# A nanobody on the helix and loops of YtxJ

The surface this nanobody covered on YtxJ, a bacillithiol system redox-active protein from Flavobacteriales, combined a helix of hydrophobic and basic side chains with neighbouring loops rich in polar groups.

Target sequence: MNWKHLTSLADLDKAISASDLGTVVLFKHSTRCSVSRIALKMFEQGWDDSLNDVTAYYLDLLENRPVSAAIGEKLNIEHQSPQMLILKNGHVTHHANHHAIDVNTVKNYL

Starting nanobody: QVQLVESGGGLVQPGGSLRLSCAASGFTFSSYIMNWVRQPPGKGLEWVSGIDPNGSVSVYADSVEGRFTIIRDNDKKMVYLQMTSLKTEDTAVYYCAKDDFDDDDDDEEGYDHEGQGTQVTVSS

The two are predicted to dock like this:
């Protein structure tokens, strides 16, 4: 799979706007958390060709705290780490945290 | 009561190998992510490796990836760290730790170790 990176508020605005055209995934990752590293690795391993039209965004939480805070504010979602958000039409249609993150869930929101 | 007992450390030359063991008791071992952390001389704890409850996914710090392998045996309640191509920078006390499920863990995690650890010294 091919990640787009969220490193600015402008990147977040682009991700939200892209959700008007198709399914967008935001993955909030802590690089220093084994739960998050395992969740990310399992997510990547389960990503297959059925998801090729999904745009996936990666957020490094420790390096981009203002962007992480803006996700909570703009999308009205309680912050968790790790956290996966599925966006459609400018809003969150599903979210999952920690061990509940499952790449197969994305297939239900295409 | 959670108990974690580390063993298998020792003195080894650069390029050498060691296998560390961790015996766990006092909790439902097969339900937790298990980790290895280490404390180099005069430094704080640093995370080394983690493994999911089923043993199907393992993750590593960049400094040890390709050289270390984490393994678990849920029947024996054991975690292992197979270390190869050891470097002097790997010198540390090694601890195993169970994962701490904390809702505010988007910060750097503090790992609570329960055991005394096992000393690994890599020296020519």

All structures and binding effects here were computed, not measured. Numbering runs sequentially along each chain, without an antibody scheme. Each mutant was built on, and compared with, the best design so far, called the working design.

## The edge near target Arg65

The first mutant combined D105N and D107E. Binder Asp105 had no lasting contact, while Asp107 formed a salt bridge with target Arg65. The pair was predicted to strengthen binding and became the working design. Asn105 stayed free, and Glu107 kept the bridge while reaching target Leu62, plausibly through its extra methylene. Neither change was tested alone.

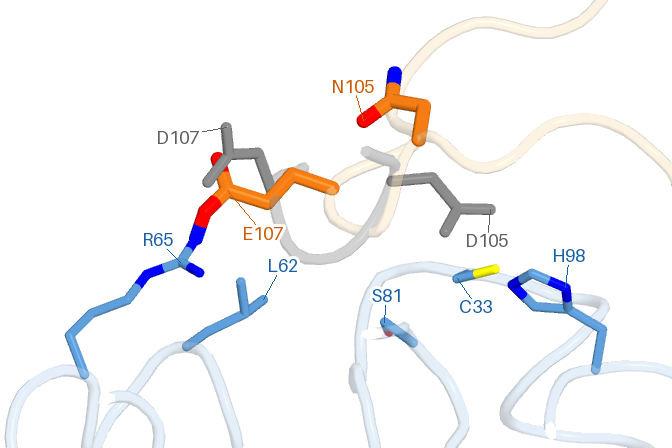
D107E and D105N near target Cys33, Leu62, Arg65, Ser81 and His98, with old side chains gray, new ones orange and target residues blue. Each close-up shows one of several predicted models, with close polar atoms joined by dashes; only those that persist from model to model count as bonds in the text.

## The helix around target Ile38

D52S shortened binder Asp52, which rested against target Ile38. The mutant ranked lower. Serine only grazed Ile38, and that loss may have outweighed a new contact between binder Phe101 and target His98.

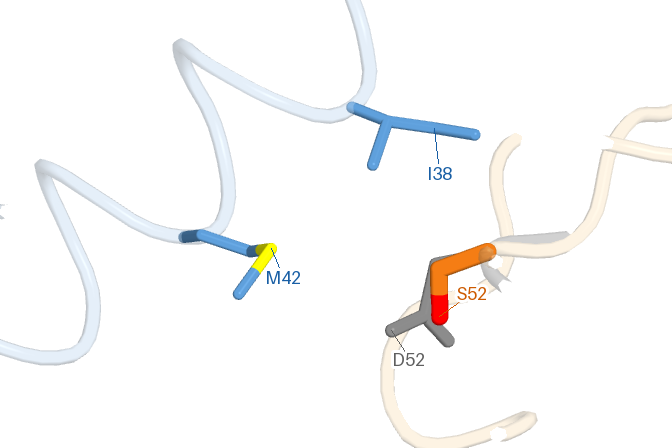
D52S beside target Ile38 and Met42.

G50M added a side chain at binder Gly50, which had just brushed target Ile38. It was expected to hurt badly. The complex could not be modelled with confidence, perhaps because methionine had no room against the helix.

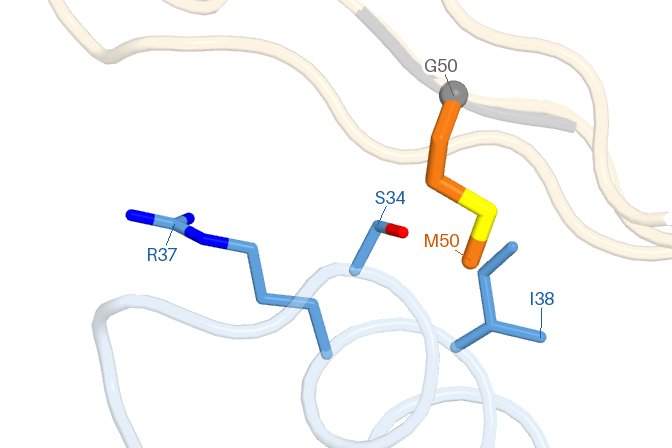
G50M laid onto the earlier pose, near target Ser34, Arg37 and Ile38.

Next came G50I, V59Q and E108D. Binder Gly50 skimmed target Ile38, Val59 lay against Arg37, Ile38 and Lys41, and Glu108 brushed Arg32 and Cys33. This mutant ranked far lower and had no reliable pose. Crowding at position 50 would fit again, though the other changes could have contributed.

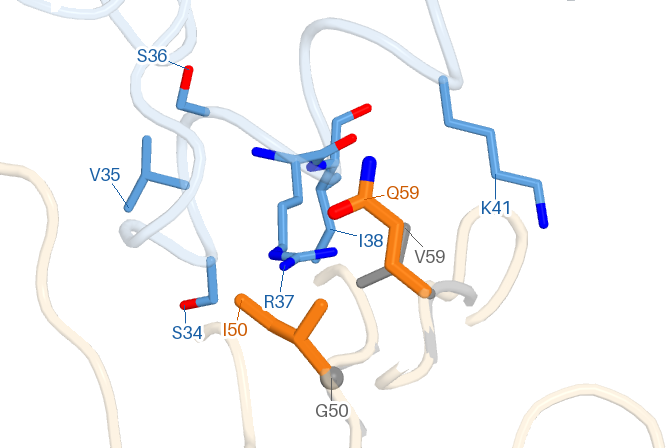
V59Q and G50I laid onto the earlier pose, near target Ser34, Arg37, Ile38 and Lys41.

## Between target Val35 and the histidines

F101Y and E108I replaced binder Phe101, which leaned on target Val35 and His99, and Glu108, at the fringe of target Arg32 and Cys33. Together they were predicted to weaken binding. The placement was too uncertain to reveal why.

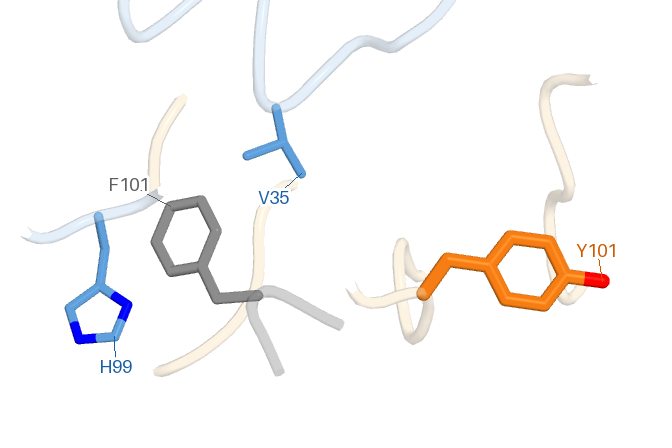
F101Y overlaid on the earlier pose, beside target Val35 and His99.

D52S returned with D103A. Binder Asp52 sat against target Ile38, and Asp103 lightly touched target His98. The combination ranked lower, with no dependable contacts to explain it.

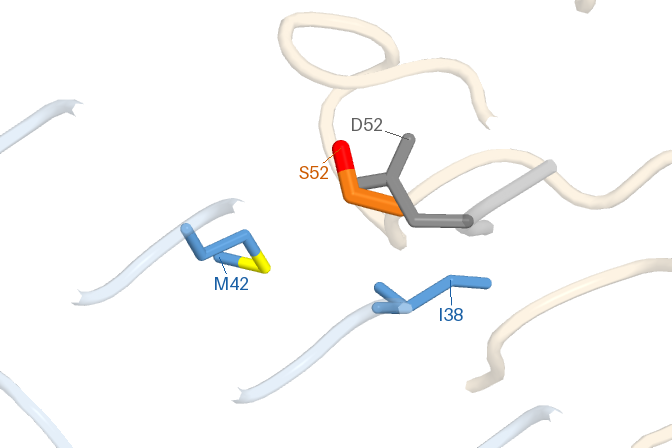
D52S with target Ile38 and Met42.

The next mutant carried D52S, D103A and D104N. Alongside those same two aspartates, it replaced binder Asp104, which grazed target Gln80 and His98. It was expected to help, and all three changes were kept. Ser52 and Ala103 made little or no contact, but Asn104 settled against target Val35 and hydrogen-bonded through its backbone to His98. Binder Phe101 gained target Ala39 and Met42, and binder Asp102 reached target His99. Only D104N separated this mutant from the previous one, so it made the difference in this setting, possibly by easing repulsion within the binder's very acidic CDR3 loop.

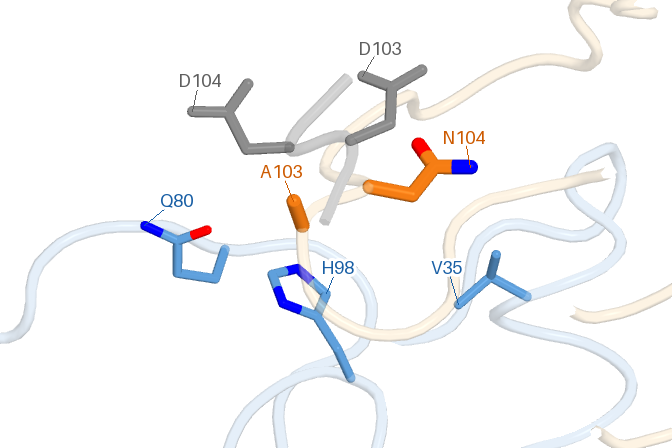
D104N and D103A near target Val35, Gln80 and His98.

## The CDR3 loop and the CDR2 strand

F101Y, E107D and E109D came together. Binder Phe101 spanned target Val35, Ile38, Ala39, Met42, His98 and His99. Glu107 bonded to target Ser30, Arg65 and His79, and Glu109 lay along target Arg32 to Ser34. The mutant was predicted to weaken binding. Both aspartates retained polar contacts, but Asp109 lost Arg32. Tyr101 hydrogen-bonded to target Ser81 and His98 while giving up much of the packing, which may have been a poor trade.

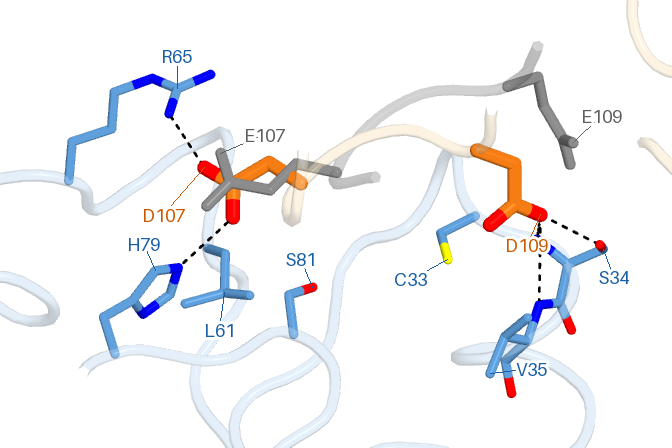
E107D and E109D among target Cys33, Ser34, Val35, Arg65 and His79.

V57Y, S58N and N104D followed. Binder Val57 nestled against target Ile38, Lys41 and Met42, the Ser58 backbone bonded to Lys41, and Asn104 contacted target Val35 and His98. The mutant ranked far lower and could not be placed reliably. Either the bulky tyrosine or the restored charge could have been responsible, and a role for S58N was not excluded.

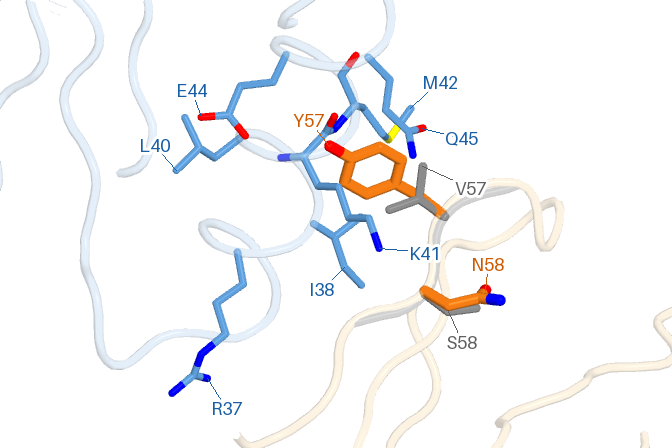
V57Y and S58N laid onto the earlier pose, near target Ile38, Lys41, Met42 and Gln45.

G110S changed binder Gly110, which had no persistent target contact. It was predicted to strengthen binding and joined the working design. Ser110 also stayed clear, but binder Trp47, Phe101 and Asp106 gained contacts with target Ser34, Cys33 and Ser81, respectively. Meanwhile Phe101 left target Ala39 and Met42, and binder Asp99 lost its bond to Ser34. Serine is less flexible than glycine and may have favored a different loop shape.

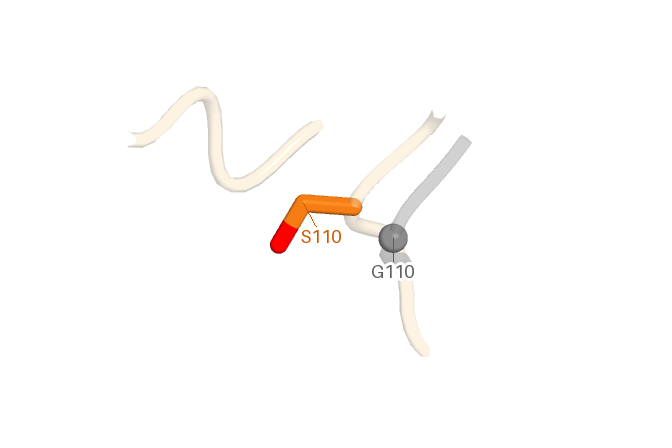
G110S, with no target residue close enough to draw.

E109D shortened binder Glu109, which ran along target Arg32, Cys33 and Ser34 and now formed a salt bridge with Arg37. The change was expected to hurt greatly. Aspartate preserved the hydrogen bonds but lost the bridge and the packing against Arg32. With the charge unchanged, insufficient reach was the likely cause.

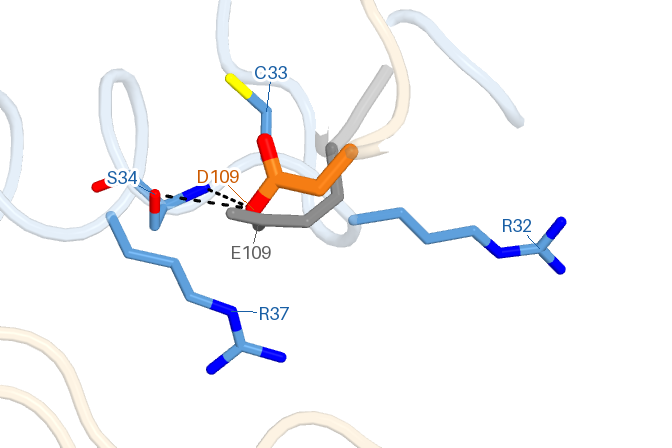
E109D beside target Arg32, Cys33, Ser34 and Arg37.

D100N neutralized binder Asp100, which had no regular partner on the target. It ranked higher and was carried forward. Asn100 found no partner either, while binder Glu107 regained target Leu62 and binder Trp47 lost its bond to target Ser34. These contacts explained little, though reduced repulsion within the loop was again plausible.

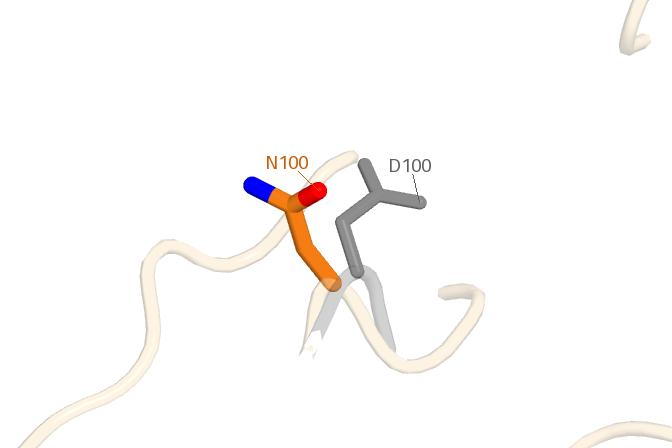
D100N, with no target residue within drawing range.

## The polar loops and the helix face

V59W, A103S and E107Y were combined next. Binder Val59 covered target Arg37, Ile38 and Lys41, and Ala103 skimmed target Gln80 and His98. Glu107 bridged to target Arg65, hydrogen-bonded to Ser30 and His79, and lay against Leu61 and Leu62. The mutant was predicted to weaken binding sharply. No trustworthy pose emerged, perhaps because the large rings fitted poorly.

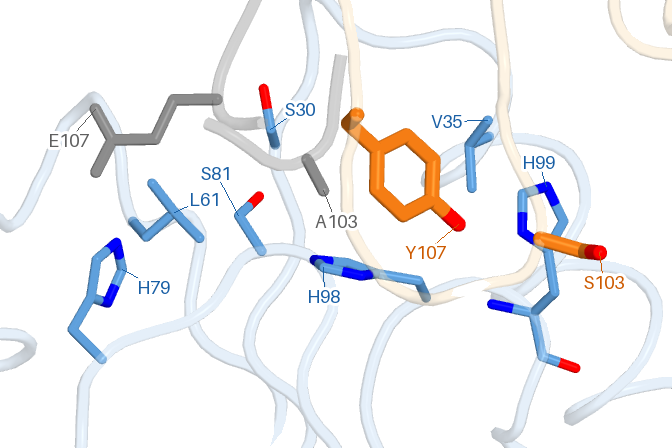
E107Y and A103S overlaid on the earlier pose, near target Ser30, Leu61, His79 and His98.

E107Y was then tried alone, replacing the same glutamate among target Ser30, Leu61, Leu62, Arg65 and His79. It ranked far lower. Tyrosine merely brushed Ser30, and binder Asp106 lost a bond to target Ser81. The site appeared to need a carboxylate, since both aspartate and glutamate had paired with Arg65.

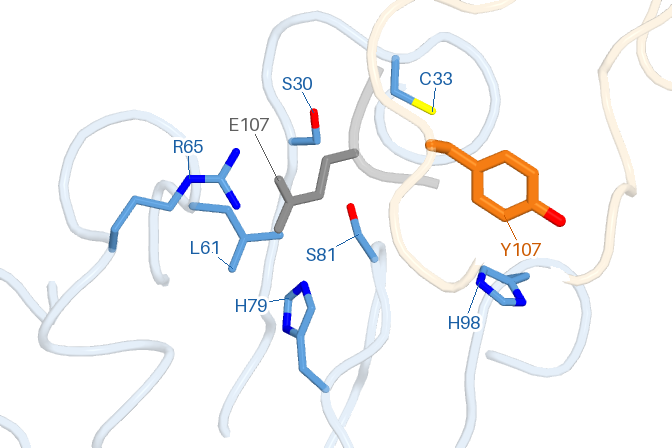
E107Y among target Ser30, Leu61, Arg65, His79 and Ser81.

Another mutant brought I51M, S52I and D106S. Binder Ile51 grazed target Ile38, Ser52 now rested on it, and Asp106 both packed against and hydrogen-bonded to target Ser81 and His98. The set was expected to hurt severely. All three new residues made only faint contact, and binder Val57 slipped off target Ile38 and Lys41. Lost hydrogen bonds and disturbed helix packing may both have mattered.

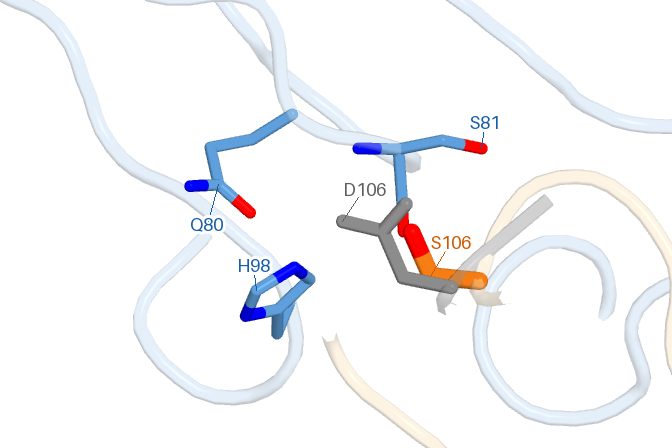
D106S beside target Gln80, Ser81 and His98.

I51M was also combined with V59Q and D99I. Binder Ile51 skimmed target Ile38, Val59 covered Arg37, Ile38 and Lys41, and Asp99 lightly touched target Ser34 and Val35. This mutant ranked far lower. Ile99 packed against Val35, and binder Tyr32 and Ile33 reached target His99. However, Gln59 lost Lys41, binder Ser52 left Ile38, and binder Asp106 lost a bond to target Ser81. The interface seemed to have shifted unfavorably, though no single change could be blamed.

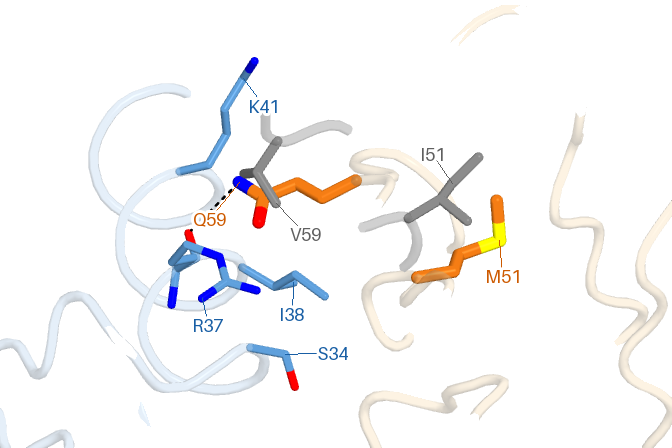
V59Q and I51M near target Ser34, Arg37, Ile38 and Lys41.

## The whole interface

The best design carried D52S, D100N, D103A, D104N, D105N, D107E and G110S. It ranked far higher than the start, and its interface was predicted with confidence.

Final nanobody: QVQLVESGGGLVQPGGSLRLSCAASGFTFSSYIMNWVRQPPGKGLEWVSGISPNGSVSVYADSVEGRFTIIRDNDKKMVYLQMTSLKTEDTAVYYCAKDNFDANNDEEESYDHEGQGTQVTVSS

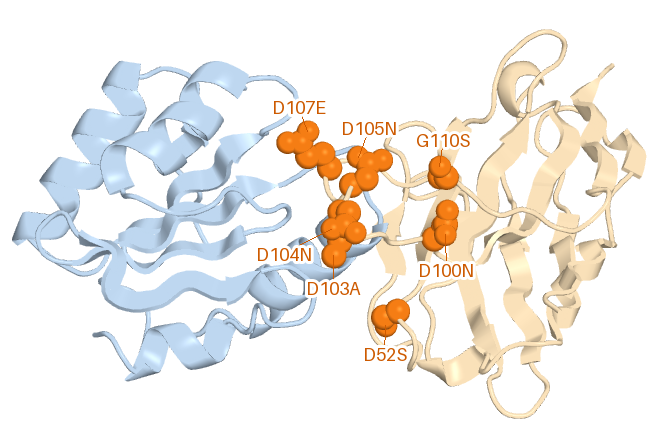
The final complex, with the target pale blue, the binder pale orange and side chains that differ from the start as orange spheres.

Along the target's helix, the predictions favored compact hydrophobic side chains. Binder Ile33, Val57 and Val59 surrounded target Ile38, joined by the small Ser52. Binder Trp47 rested on target Arg37, binder Asn35 hydrogen-bonded to target Ser34, and the ring of binder Phe101 covered target Cys33, Val35, His98 and His99.

In CDR3, they favored acids with specific partners: Asp106 for target Ser81 and His98, Glu107 for target Arg65 and His79, and Glu109, long enough to reach target Arg37. Several other loop aspartates could go, with the clearest support for asparagine at binder positions 100 and 104. Serine was preferred to glycine at 110.

The predictions argued against bulk at binder position 50, tyrosine at 107 and a shorter acid at 109. Tyrosine at 101 and replacements for Val57, Val59 or Asp106 also looked unfavorable, although those were only tested alongside other changes.